# Reading a Nanobody's Grip on GrpE

The target is Protein GrpE from an Actinomycetota bacterium, possibly one domain of it.

Target sequence: MSEASDHDVDDAGDQARSAPSGDWDPEAFADSGMSESTVDEDLARERDEMRALAQRVQADFENYKKRVQRDQAEASDRGASLLVEQLLPVLDNFDLALLNLDDADDKVRKGVELVYADFVAVLERAGLERIPTDGQPFDPEVHEAVLHEPGDGDPTVVETMRSGYRLKGRVLRPAMVKVSG

Starting nanobody: QVQLQESGGGLVQAGGSLRLSCAASGRTFIIQSMGWFRQAPGKEREFVAAITRSGRSKYDADSVKGRFAISRDNAKNTVYLQMNSLKPEDTAVYYCAASDWPRWLISEALYKYWGQGTQVTVSS

Predicted starting complex, target first:
């Protein structure tokens, strides 16, 4: 069966449920000796049409699978971002705990630092990054100035009041900083 | 990314002084604190001193408090360790380390970048 230069058809017409049925009339000689020959040709055509339909359905299914996989990946990333945002207060509480341990025995402080390091390592494997602050030019895209002190020159970050973070390049929360300038 | 190079080590008699330097190069804007660690033969690496990038906060280990002073020169991206009143037990390889955290830290686990080390030997 040859036809038509690849009916690269088509979102269009396809035919019976979604596929055409033949409309011409091999039936023209249905009752005579051509009846068996016509039946064989009709069956072969019908088989070829079903094969083409099956191939199209398989291709559509593969495309659907790719789309679902992409949509699932995007939903998973959004879910991870929401979870990480909820964990930022825990990171803040570690910062406060370490401040309260400035005068503590070094063994105790080191123990808290090790737990914090493990927690940060997990988040970094998920794509978390801390926004650089001290010594940087003030950048309102990633810094929020909550304190100012007088200075000459362009605004520069001189102290971190609360850490800011990115996840996979997207800013989750700006750093709260003190600015000079 | 970030490279750290120590210098200033050497041999000195007990009671003497040395100044170690650590120059940072590469993407130095990500460094928010730096510290010194040391490792004597057969011993675990231990914290010596740390300083934040701003210089507003620093901390010295009890074993060196009053004898060692950490400082930094941001224009040169360099941290110094002034070591005075050296004792034979200060003999060690001294390592410079850097972190992206804007606090001094005593655990080596939070320092991401390390120098190769410089030998300090204090003879009696």
């Amino acid at each position: 069966m040859s036809e038509a230069s690849d009916h690269d058809v088509d979102d269009a017409g396809d035919q019976a449920r979604s596929a055409p049925s033949g409309d011409w009339d091999p039936e023209a000689f249905a009752d005579s000796g051509m009846s068996e020959s016509t039946v064989d040709e009709d069956l072969a055509r019908e088989r070829d049409e079903m094969r083409a339909l099956a191939q199209r359905v398989q291709a559509d299914f593969e495309n659907y699978k790719k789309r679902v996989q992409r949509d699932q990946a995007e939903a998973s990333d959004r879910g991870a971002s929401l979870l990480v945002e909820q964990l930022l207060p825990v990171l803040d509480n570690f910062d406060l705990a370490l401040l309260n341990l400035d005068d503590a025995d070094d063994k105790v402080r080191k123990g808290v630092e090790l737990v914090y390091a493990d927690f940060v390592a997990v988040l970094e494997r998920a794509g978390l990054e801390r926004i650089p602050t001290d010594g940087q030019p003030f950048d309102p895209e990633v810094h929020e100035a909550v304190l100012h002190e007088p200075g000459d020159g362009d605004p520069t970050v001189v102290e971190t009041m609360r850490s800011g973070y990115r996840l996979k390049g997207r800013v989750l929360r700006p750093a709260m900083v003190k600015v000079s300038g | 990314q970030v490279q750290l190079q120590e210098s200033g080590g050497g041999l000195v008699q007990a009671g003497g002084s040395l100044r170690l330097s650590c120059a940072a190069s590469g993407r130095t804007f990500i460094i928010q604190s730096m510290g010194w660690f040391r490792q004597a033969p057969g011993k675990e690496r231990e914290f010596v001193a740390a300083i934040t990038r701003s210089g507003r906060s620093k901390y010295d280990a009890d074993s060196v408090k009053g004898r060692f002073a950490i400082s930094r020169d941001n224009a040169k991206n360099t941290v110094y360790l002034q070591m005075n009143s050296l004792k034979p037990e200060d003999t060690a390889v001294y390592y410079c380390a850097a972190s992206d955290w804007p606090r001094w830290l005593i655990s080596e686990a939070l320092y991401k970048y390390w120098g190769q080390g410089t030998q300090v030997t204090v003879s009696s």

Structures and outcomes alike are computed here, each outcome inferred from how a structure prediction model scores the interface, and nothing is measured; numbering simply counts along each chain.

## CDR1 and the Glu113 side

Is p.Phe29Glu/p.Ala109Trp a neutral change as far as binding goes? No, it is predicted to be detrimental, so the parent sequence stays. The binder's Phe29, in CDR1, packs on target Pro132 in a loop, and its backbone hydrogen-bonds to target Gln136. Glu29 only grazes both. In CDR3, Trp109 does gain packing on target Leu114, but the binder's Tyr59 loses its hydrogen bond to target Asp106. A charged side chain is probably a poor substitute for an aromatic one against proline, though the pair cannot be split.

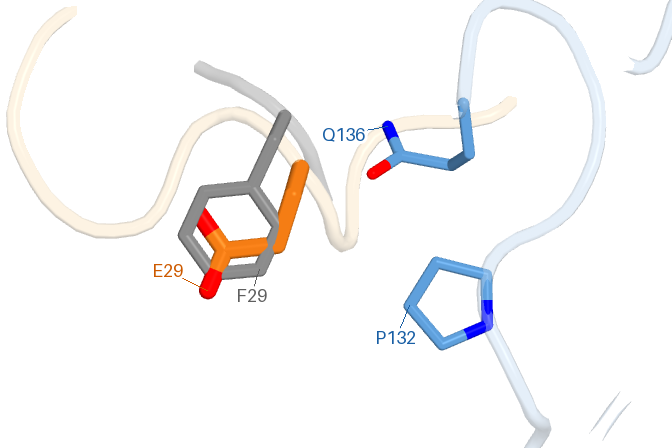
Close-up of p.Phe29Glu, with the old side chain in gray, the new one in orange and target Pro132 and Gln136 in blue. These views use one predicted model apiece and draw its polar contacts as dashes; the description keeps to bonds found in a majority of the models.

Could I trouble someone to say whether p.Ser107Pro is a favourable change for binding the target? No, it is predicted to be strongly unfavourable, and the parent sequence is kept. Ser107 sits in CDR3, where its backbone hydrogen-bonds to helix residue Glu113 of the target. Pro107 still packs on Glu113 but loses that bond. The likely reason is that proline's ring limits what its backbone can bond to. The binder's Tyr59 also lets go of target Asp106.

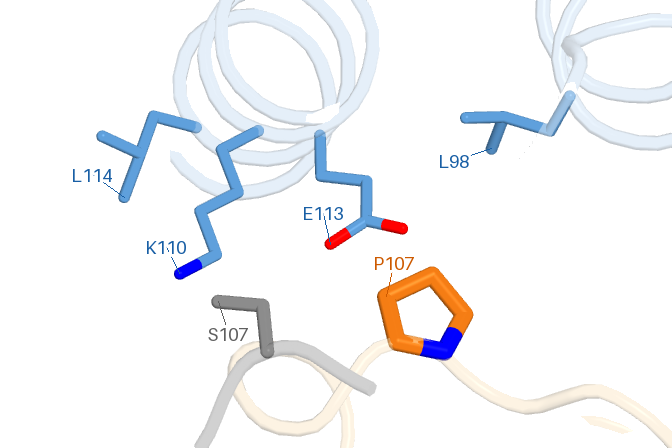
Close-up of p.Ser107Pro beside target Leu98, Lys110, Glu113 and Leu114.

Does p.Phe29Leu/p.Ser107Glu make the binder–target association less stable? No, predicted stability is about the same, and the parent sequence does not change. Leu29 keeps the backbone bond to target Gln136 but packs there rather than on Pro132. Glu107 keeps the backbone bond to target Glu113 and adds a salt bridge with target Lys110. Perhaps that attraction offsets the cost of a negative charge so near Glu113.

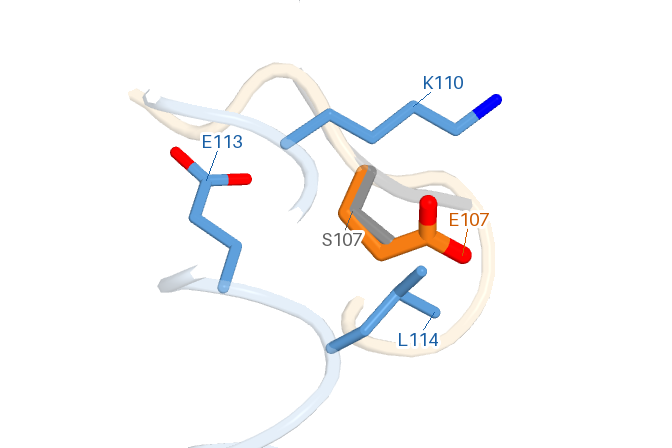
Close-up of p.Ser107Glu beside target Lys110, Glu113 and Leu114.

## The helix face under CDR3

Does p.Leu105Phe hurt or help the binder's binding to the target? It is predicted to help, and the design carrying it becomes the parent sequence. Leu105, in CDR3, packs on target Glu113 alone. Phe105 packs on Leu98, Glu113 and Tyr116, all on the target's helices. A larger, aromatic side chain plausibly covers more of this surface. Elsewhere, the binder's Arg56 gains a salt bridge with target Glu159, which may contribute too.

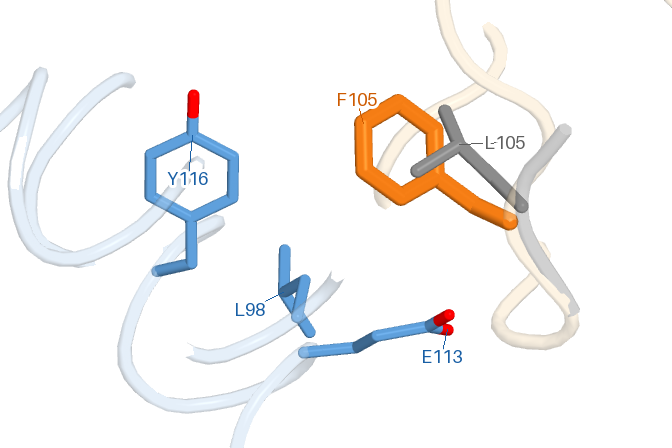
Close-up of p.Leu105Phe beside target Leu98, Glu113 and Tyr116.

Does p.Ser107Thr favour or disfavour binding to the target? By prediction it does neither, so the parent sequence stands. Ser107 now bonds to target Glu113 through both backbone and side chain. Thr107 keeps both bonds and adds packing on target Leu114. The two side chains differ by one methyl group, which may simply be too small a change to matter here.

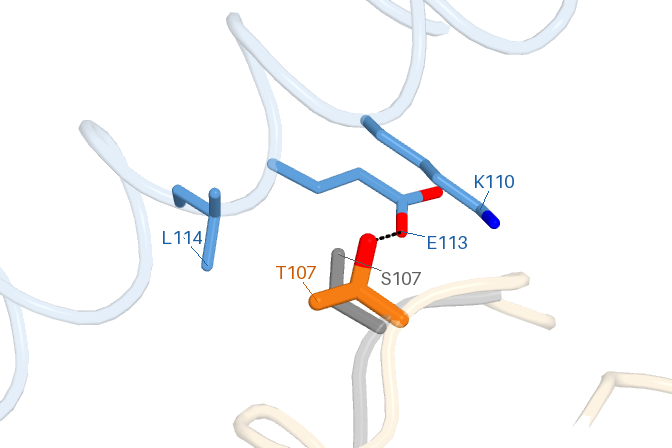
Close-up of p.Ser107Thr beside target Lys110, Glu113 and Leu114.

Is p.Asp100Gln/p.Pro102Lys neutral for binding? No, it is predicted to be highly detrimental, and the parent sequence is retained. Asp100 lies near target Glu124, two like charges; Gln100 removes that clash but makes little contact. Pro102 packs on target Arg130 and Thr160, whereas Lys102 forms a salt bridge with target Asp134. Meanwhile the binder's Phe29 loses both its contacts, and Gln32 loses its bond to target Thr133. One new salt bridge apparently does not repay those losses.

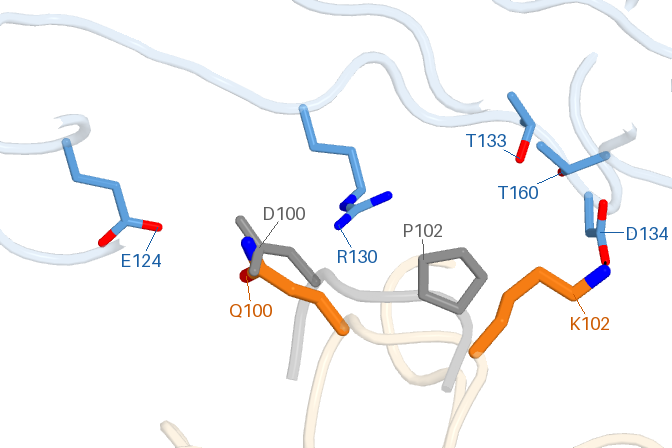
Close-up of p.Asp100Gln/p.Pro102Lys beside target Glu124, Arg130, Thr133, Asp134 and Thr160.

Would anyone care to say whether p.Ile30Val/p.Arg103Val is favourable for binding? It is predicted to be strongly unfavourable, and the parent sequence remains. Ile30 makes only slight contact with target Pro132. Arg103 does much more: it packs on target Leu98, hydrogen-bonds to that residue's backbone and forms a salt bridge with target Asp102. Neither valine is placed reliably enough to describe its contacts. Valine has no charge to offer Asp102, a probable part of the loss.

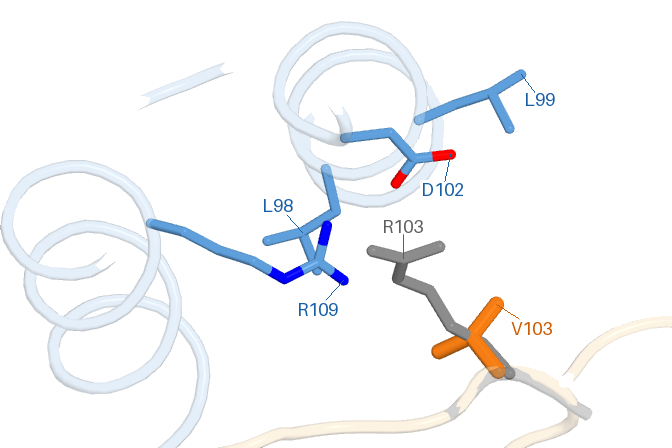
Close-up of p.Arg103Val beside target Leu98, Leu99, Asp102 and Arg109.

Does p.Ile30Thr/p.Asp100Pro make the association less stable? No, stability is predicted to be about the same, and the parent sequence carries on. Thr30 has no steady contact with the target, and Pro100 trades a place near Glu124 for a faint touch on target Arg130. The binder's Trp101 gains a hydrogen bond to target Tyr116 but stops packing on target Tyr165. Since the original side chains contribute little visible contact, a flat result is unsurprising.

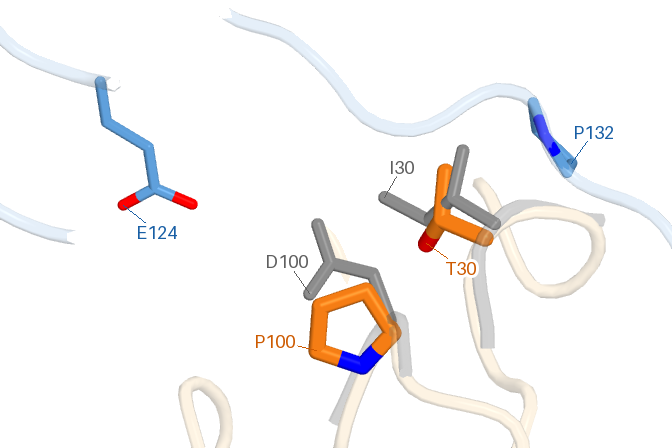
Close-up of p.Ile30Thr/p.Asp100Pro beside target Glu124 and Pro132.

## CDR2 and the loop around Asp134

Does p.Gln32Asn/p.Arg53Trp hurt or help binding? It is predicted to help, and both substitutions enter the parent sequence. Gln32, in CDR1, hydrogen-bonds to target Thr133 and to the backbone of Asp134; Asn32 bonds to and packs on Asp134. Arg53, in CDR2, bonds to the backbone of Asp134 and packs there, while Trp53 packs on Asp134, Gly135 and Val158. Tryptophan's broad surface may suit this patch, but neither substitution can claim the gain alone.

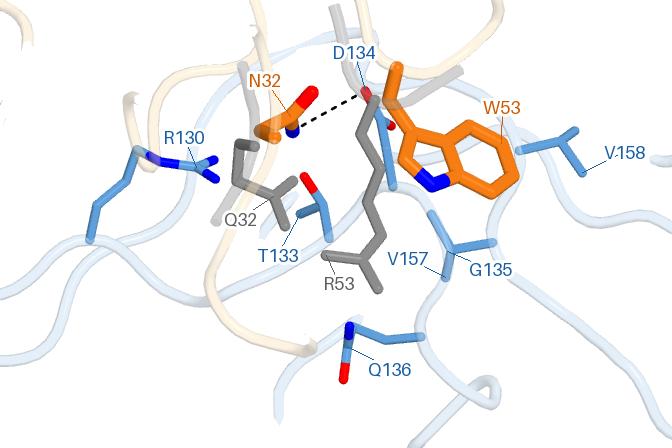
Close-up of p.Gln32Asn/p.Arg53Trp beside target Arg130, Thr133, Asp134, Gly135, Gln136, Val157 and Val158.

Does p.Tyr59Phe/p.Leu110Ile favour or disfavour binding? The prediction is that it disfavours binding, so the parent sequence holds. Tyr59, in CDR2, hydrogen-bonds to target Asp106 and Arg109; Phe59 merely brushes Asp102. Leu110, in CDR3, packs on target Glu113, Tyr116 and Ala117, but Ile110 keeps only Ala117. Phenylalanine lacks tyrosine's hydroxyl, a likely cost beside such polar partners, although this round cannot separate the two changes.

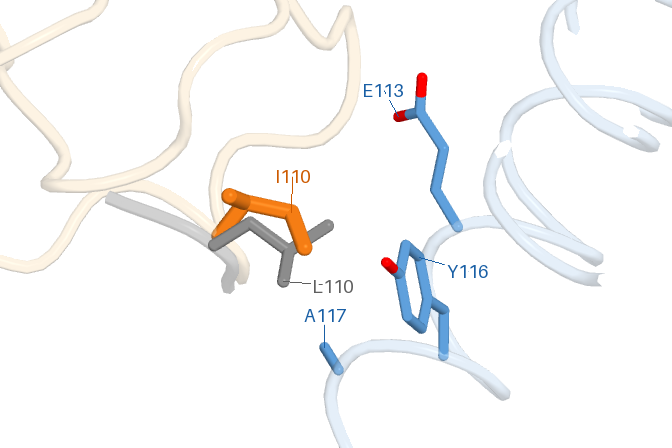
Close-up of p.Leu110Ile beside target Glu113, Tyr116 and Ala117.

Is p.Tyr59Asn/p.Pro102Leu a neutral change? No, it is predicted to be detrimental, and the parent sequence stays put. Asn59 has no steady contact with the target, perhaps because it is much smaller than tyrosine. Leu102 packs on target Arg130 and Thr160 just as Pro102 does. The binder's Asn32 also loses its contacts with target Asp134.

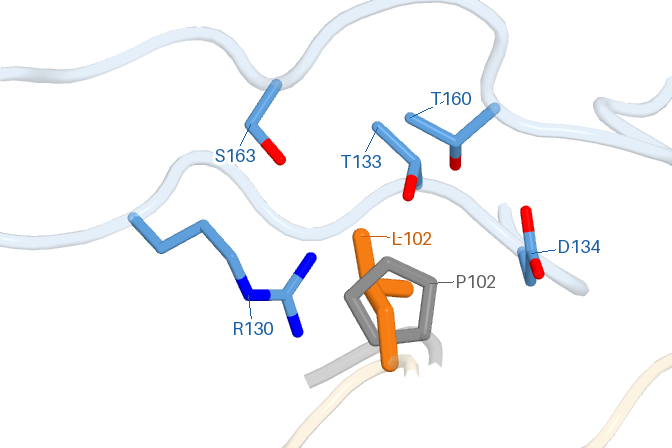
Close-up of p.Pro102Leu beside target Arg130, Thr133, Asp134, Thr160 and Ser163.

## CDR3 from Phe101 to Ser107Could you tell me whether p.Ser107Arg is a favourable change for binding? It is predicted to be unfavourable, so the parent sequence is unchanged. Arg107 keeps the backbone bond to target Glu113, packs on Lys110, Glu113 and Leu114, and hydrogen-bonds to the backbone of Lys110. It touches more of the target than Ser107 does, yet fares worse. One plausible cost is placing a positive charge beside the positive Lys110.

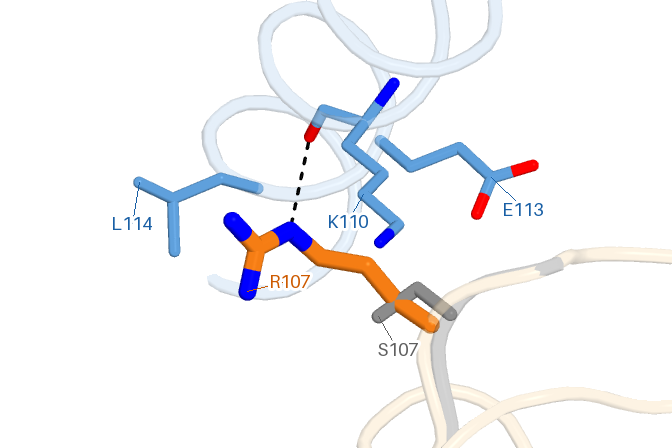
Close-up of p.Ser107Arg beside target Lys110, Glu113 and Leu114.

Does p.Trp53Lys/p.Trp101Gly make the association less stable? No, predicted stability is about the same, and the parent sequence is kept. Lys53 packs only on target Asp134. Trp101 packs on target Tyr116, Val120, Arg130 and Tyr165, while Gly101 barely reaches Arg130. The binder's Asn32 also loses its hold on Asp134. The contacts do not explain why so much lost packing costs so little.

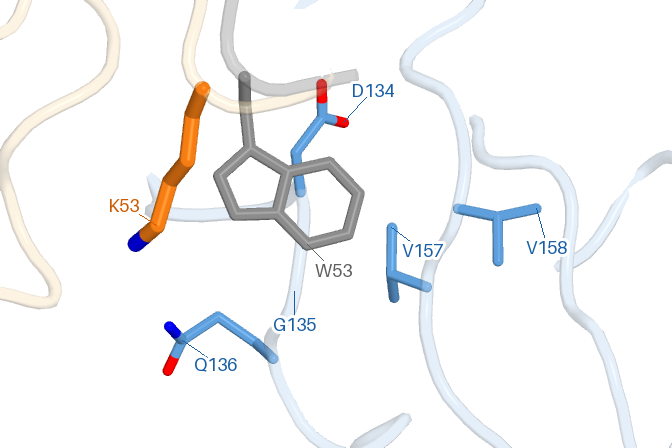
Close-up of p.Trp53Lys beside target Asp134, Gly135, Gln136, Val157 and Val158.

Does p.Trp101Phe/p.Ser107Thr hurt or help? It is predicted to help, and both substitutions join the parent sequence. Phe101 still packs on target Tyr116, Val120 and Arg130, giving up only Tyr165. Thr107 keeps the backbone bond to target Glu113, adds a side-chain bond to it and packs on Leu114. The binder's Asp100 also gains a salt bridge with target Arg130. Phenylalanine may keep the useful aromatic contact in less space, but the credit belongs to the pair.

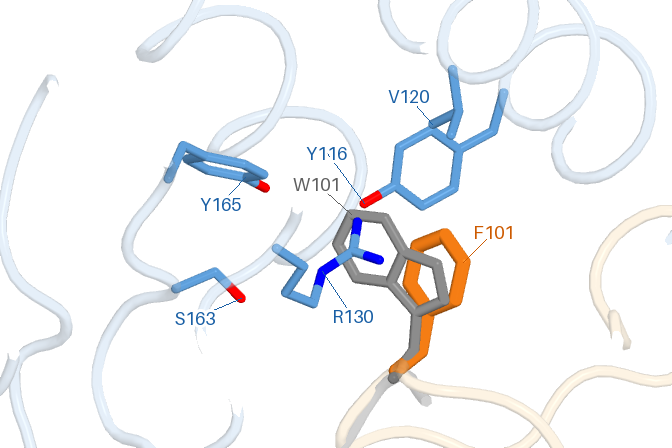
Close-up of p.Trp101Phe beside target Tyr116, Val120, Arg130, Ser163 and Tyr165.

Does p.Phe105Val favour or disfavour binding? It is predicted to disfavour binding, and the parent sequence stays. Phe105 packs on target Leu98, Glu113 and Tyr116; Val105 keeps Glu113 alone. Valine is smaller and not aromatic, so it probably leaves part of this helix surface uncovered.

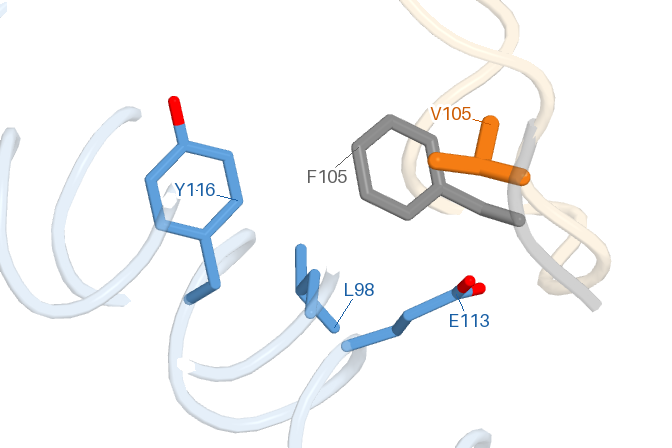
Close-up of p.Phe105Val beside target Leu98, Glu113 and Tyr116.

Is p.Phe29Asp/p.Phe101Leu neutral as far as binding goes? No, it is predicted to be detrimental, and the parent sequence is retained. Asp29 keeps the backbone bond to target Gln136 but loses the packing on Pro132. Leu101 packs on target Arg130 but no longer on Tyr116 or Val120. Losing two aromatic side chains at once is a likely cause, with the shares unknown.

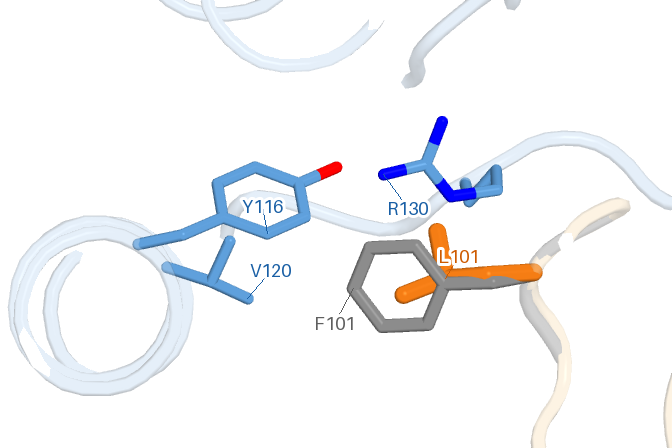
Close-up of p.Phe101Leu beside target Tyr116, Val120 and Arg130.

## What this target wants from a binder

The overall best design is therefore the parent sequence as it now stands, carrying p.Gln32Asn, p.Arg53Trp, p.Trp101Phe, p.Leu105Phe and p.Ser107Thr. It is predicted to bind far better than the starting nanobody.

Best design: QVQLQESGGGLVQAGGSLRLSCAASGRTFIINSMGWFRQAPGKEREFVAAITWSGRSKYDADSVKGRFAISRDNAKNTVYLQMNSLKPEDTAVYYCAASDFPRWFITEALYKYWGQGTQVTVSS

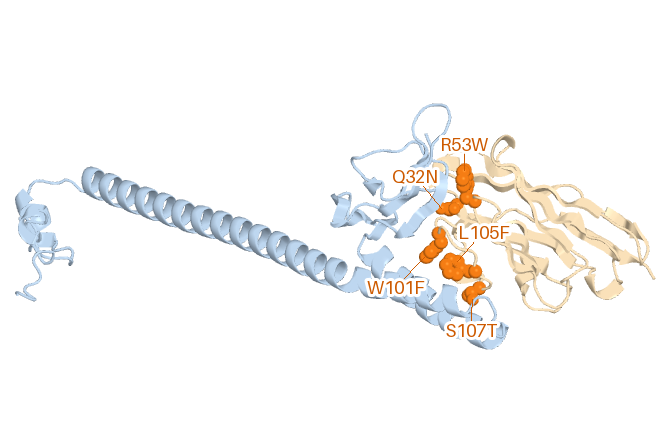
The whole final complex, with the target in pale blue, the binder in pale orange and the side chains that differ from the start as orange spheres.

What, then, do the predictions favor? The clearest lesson is at binder position 105, where single substitutions put phenylalanine ahead of both leucine and valine: the helix surface around target Leu98, Glu113 and Tyr116 favors a large aromatic side chain. Position 107 favors a small polar residue whose backbone can bond to target Glu113. Serine and threonine both suit it, while proline and arginine are best avoided. Glutamate is tolerated, at least alongside Leu29.

Other lessons rest on paired substitutions, so hold them more loosely. Position 29 seems to want a hydrophobic side chain near target Pro132, not an acid. Tyr59 looks worth keeping for its bond to target Asp106, as do Arg103 for its bonds around Leu98 and Asp102, and Leu110 for its packing on the helices. Changes to Pro102 appear only in losing pairs. Asn32 and Trp53 do well together around Asp134, and Phe101 does well with Thr107, but the flat result for Lys53 with Gly101 leaves the need for aromatics at 53 and 101 unsettled. Position 100 is also open.

More contact is not always better, as Arg107 shows: what matters is whether each side chain's size and charge suit its neighbours on the target.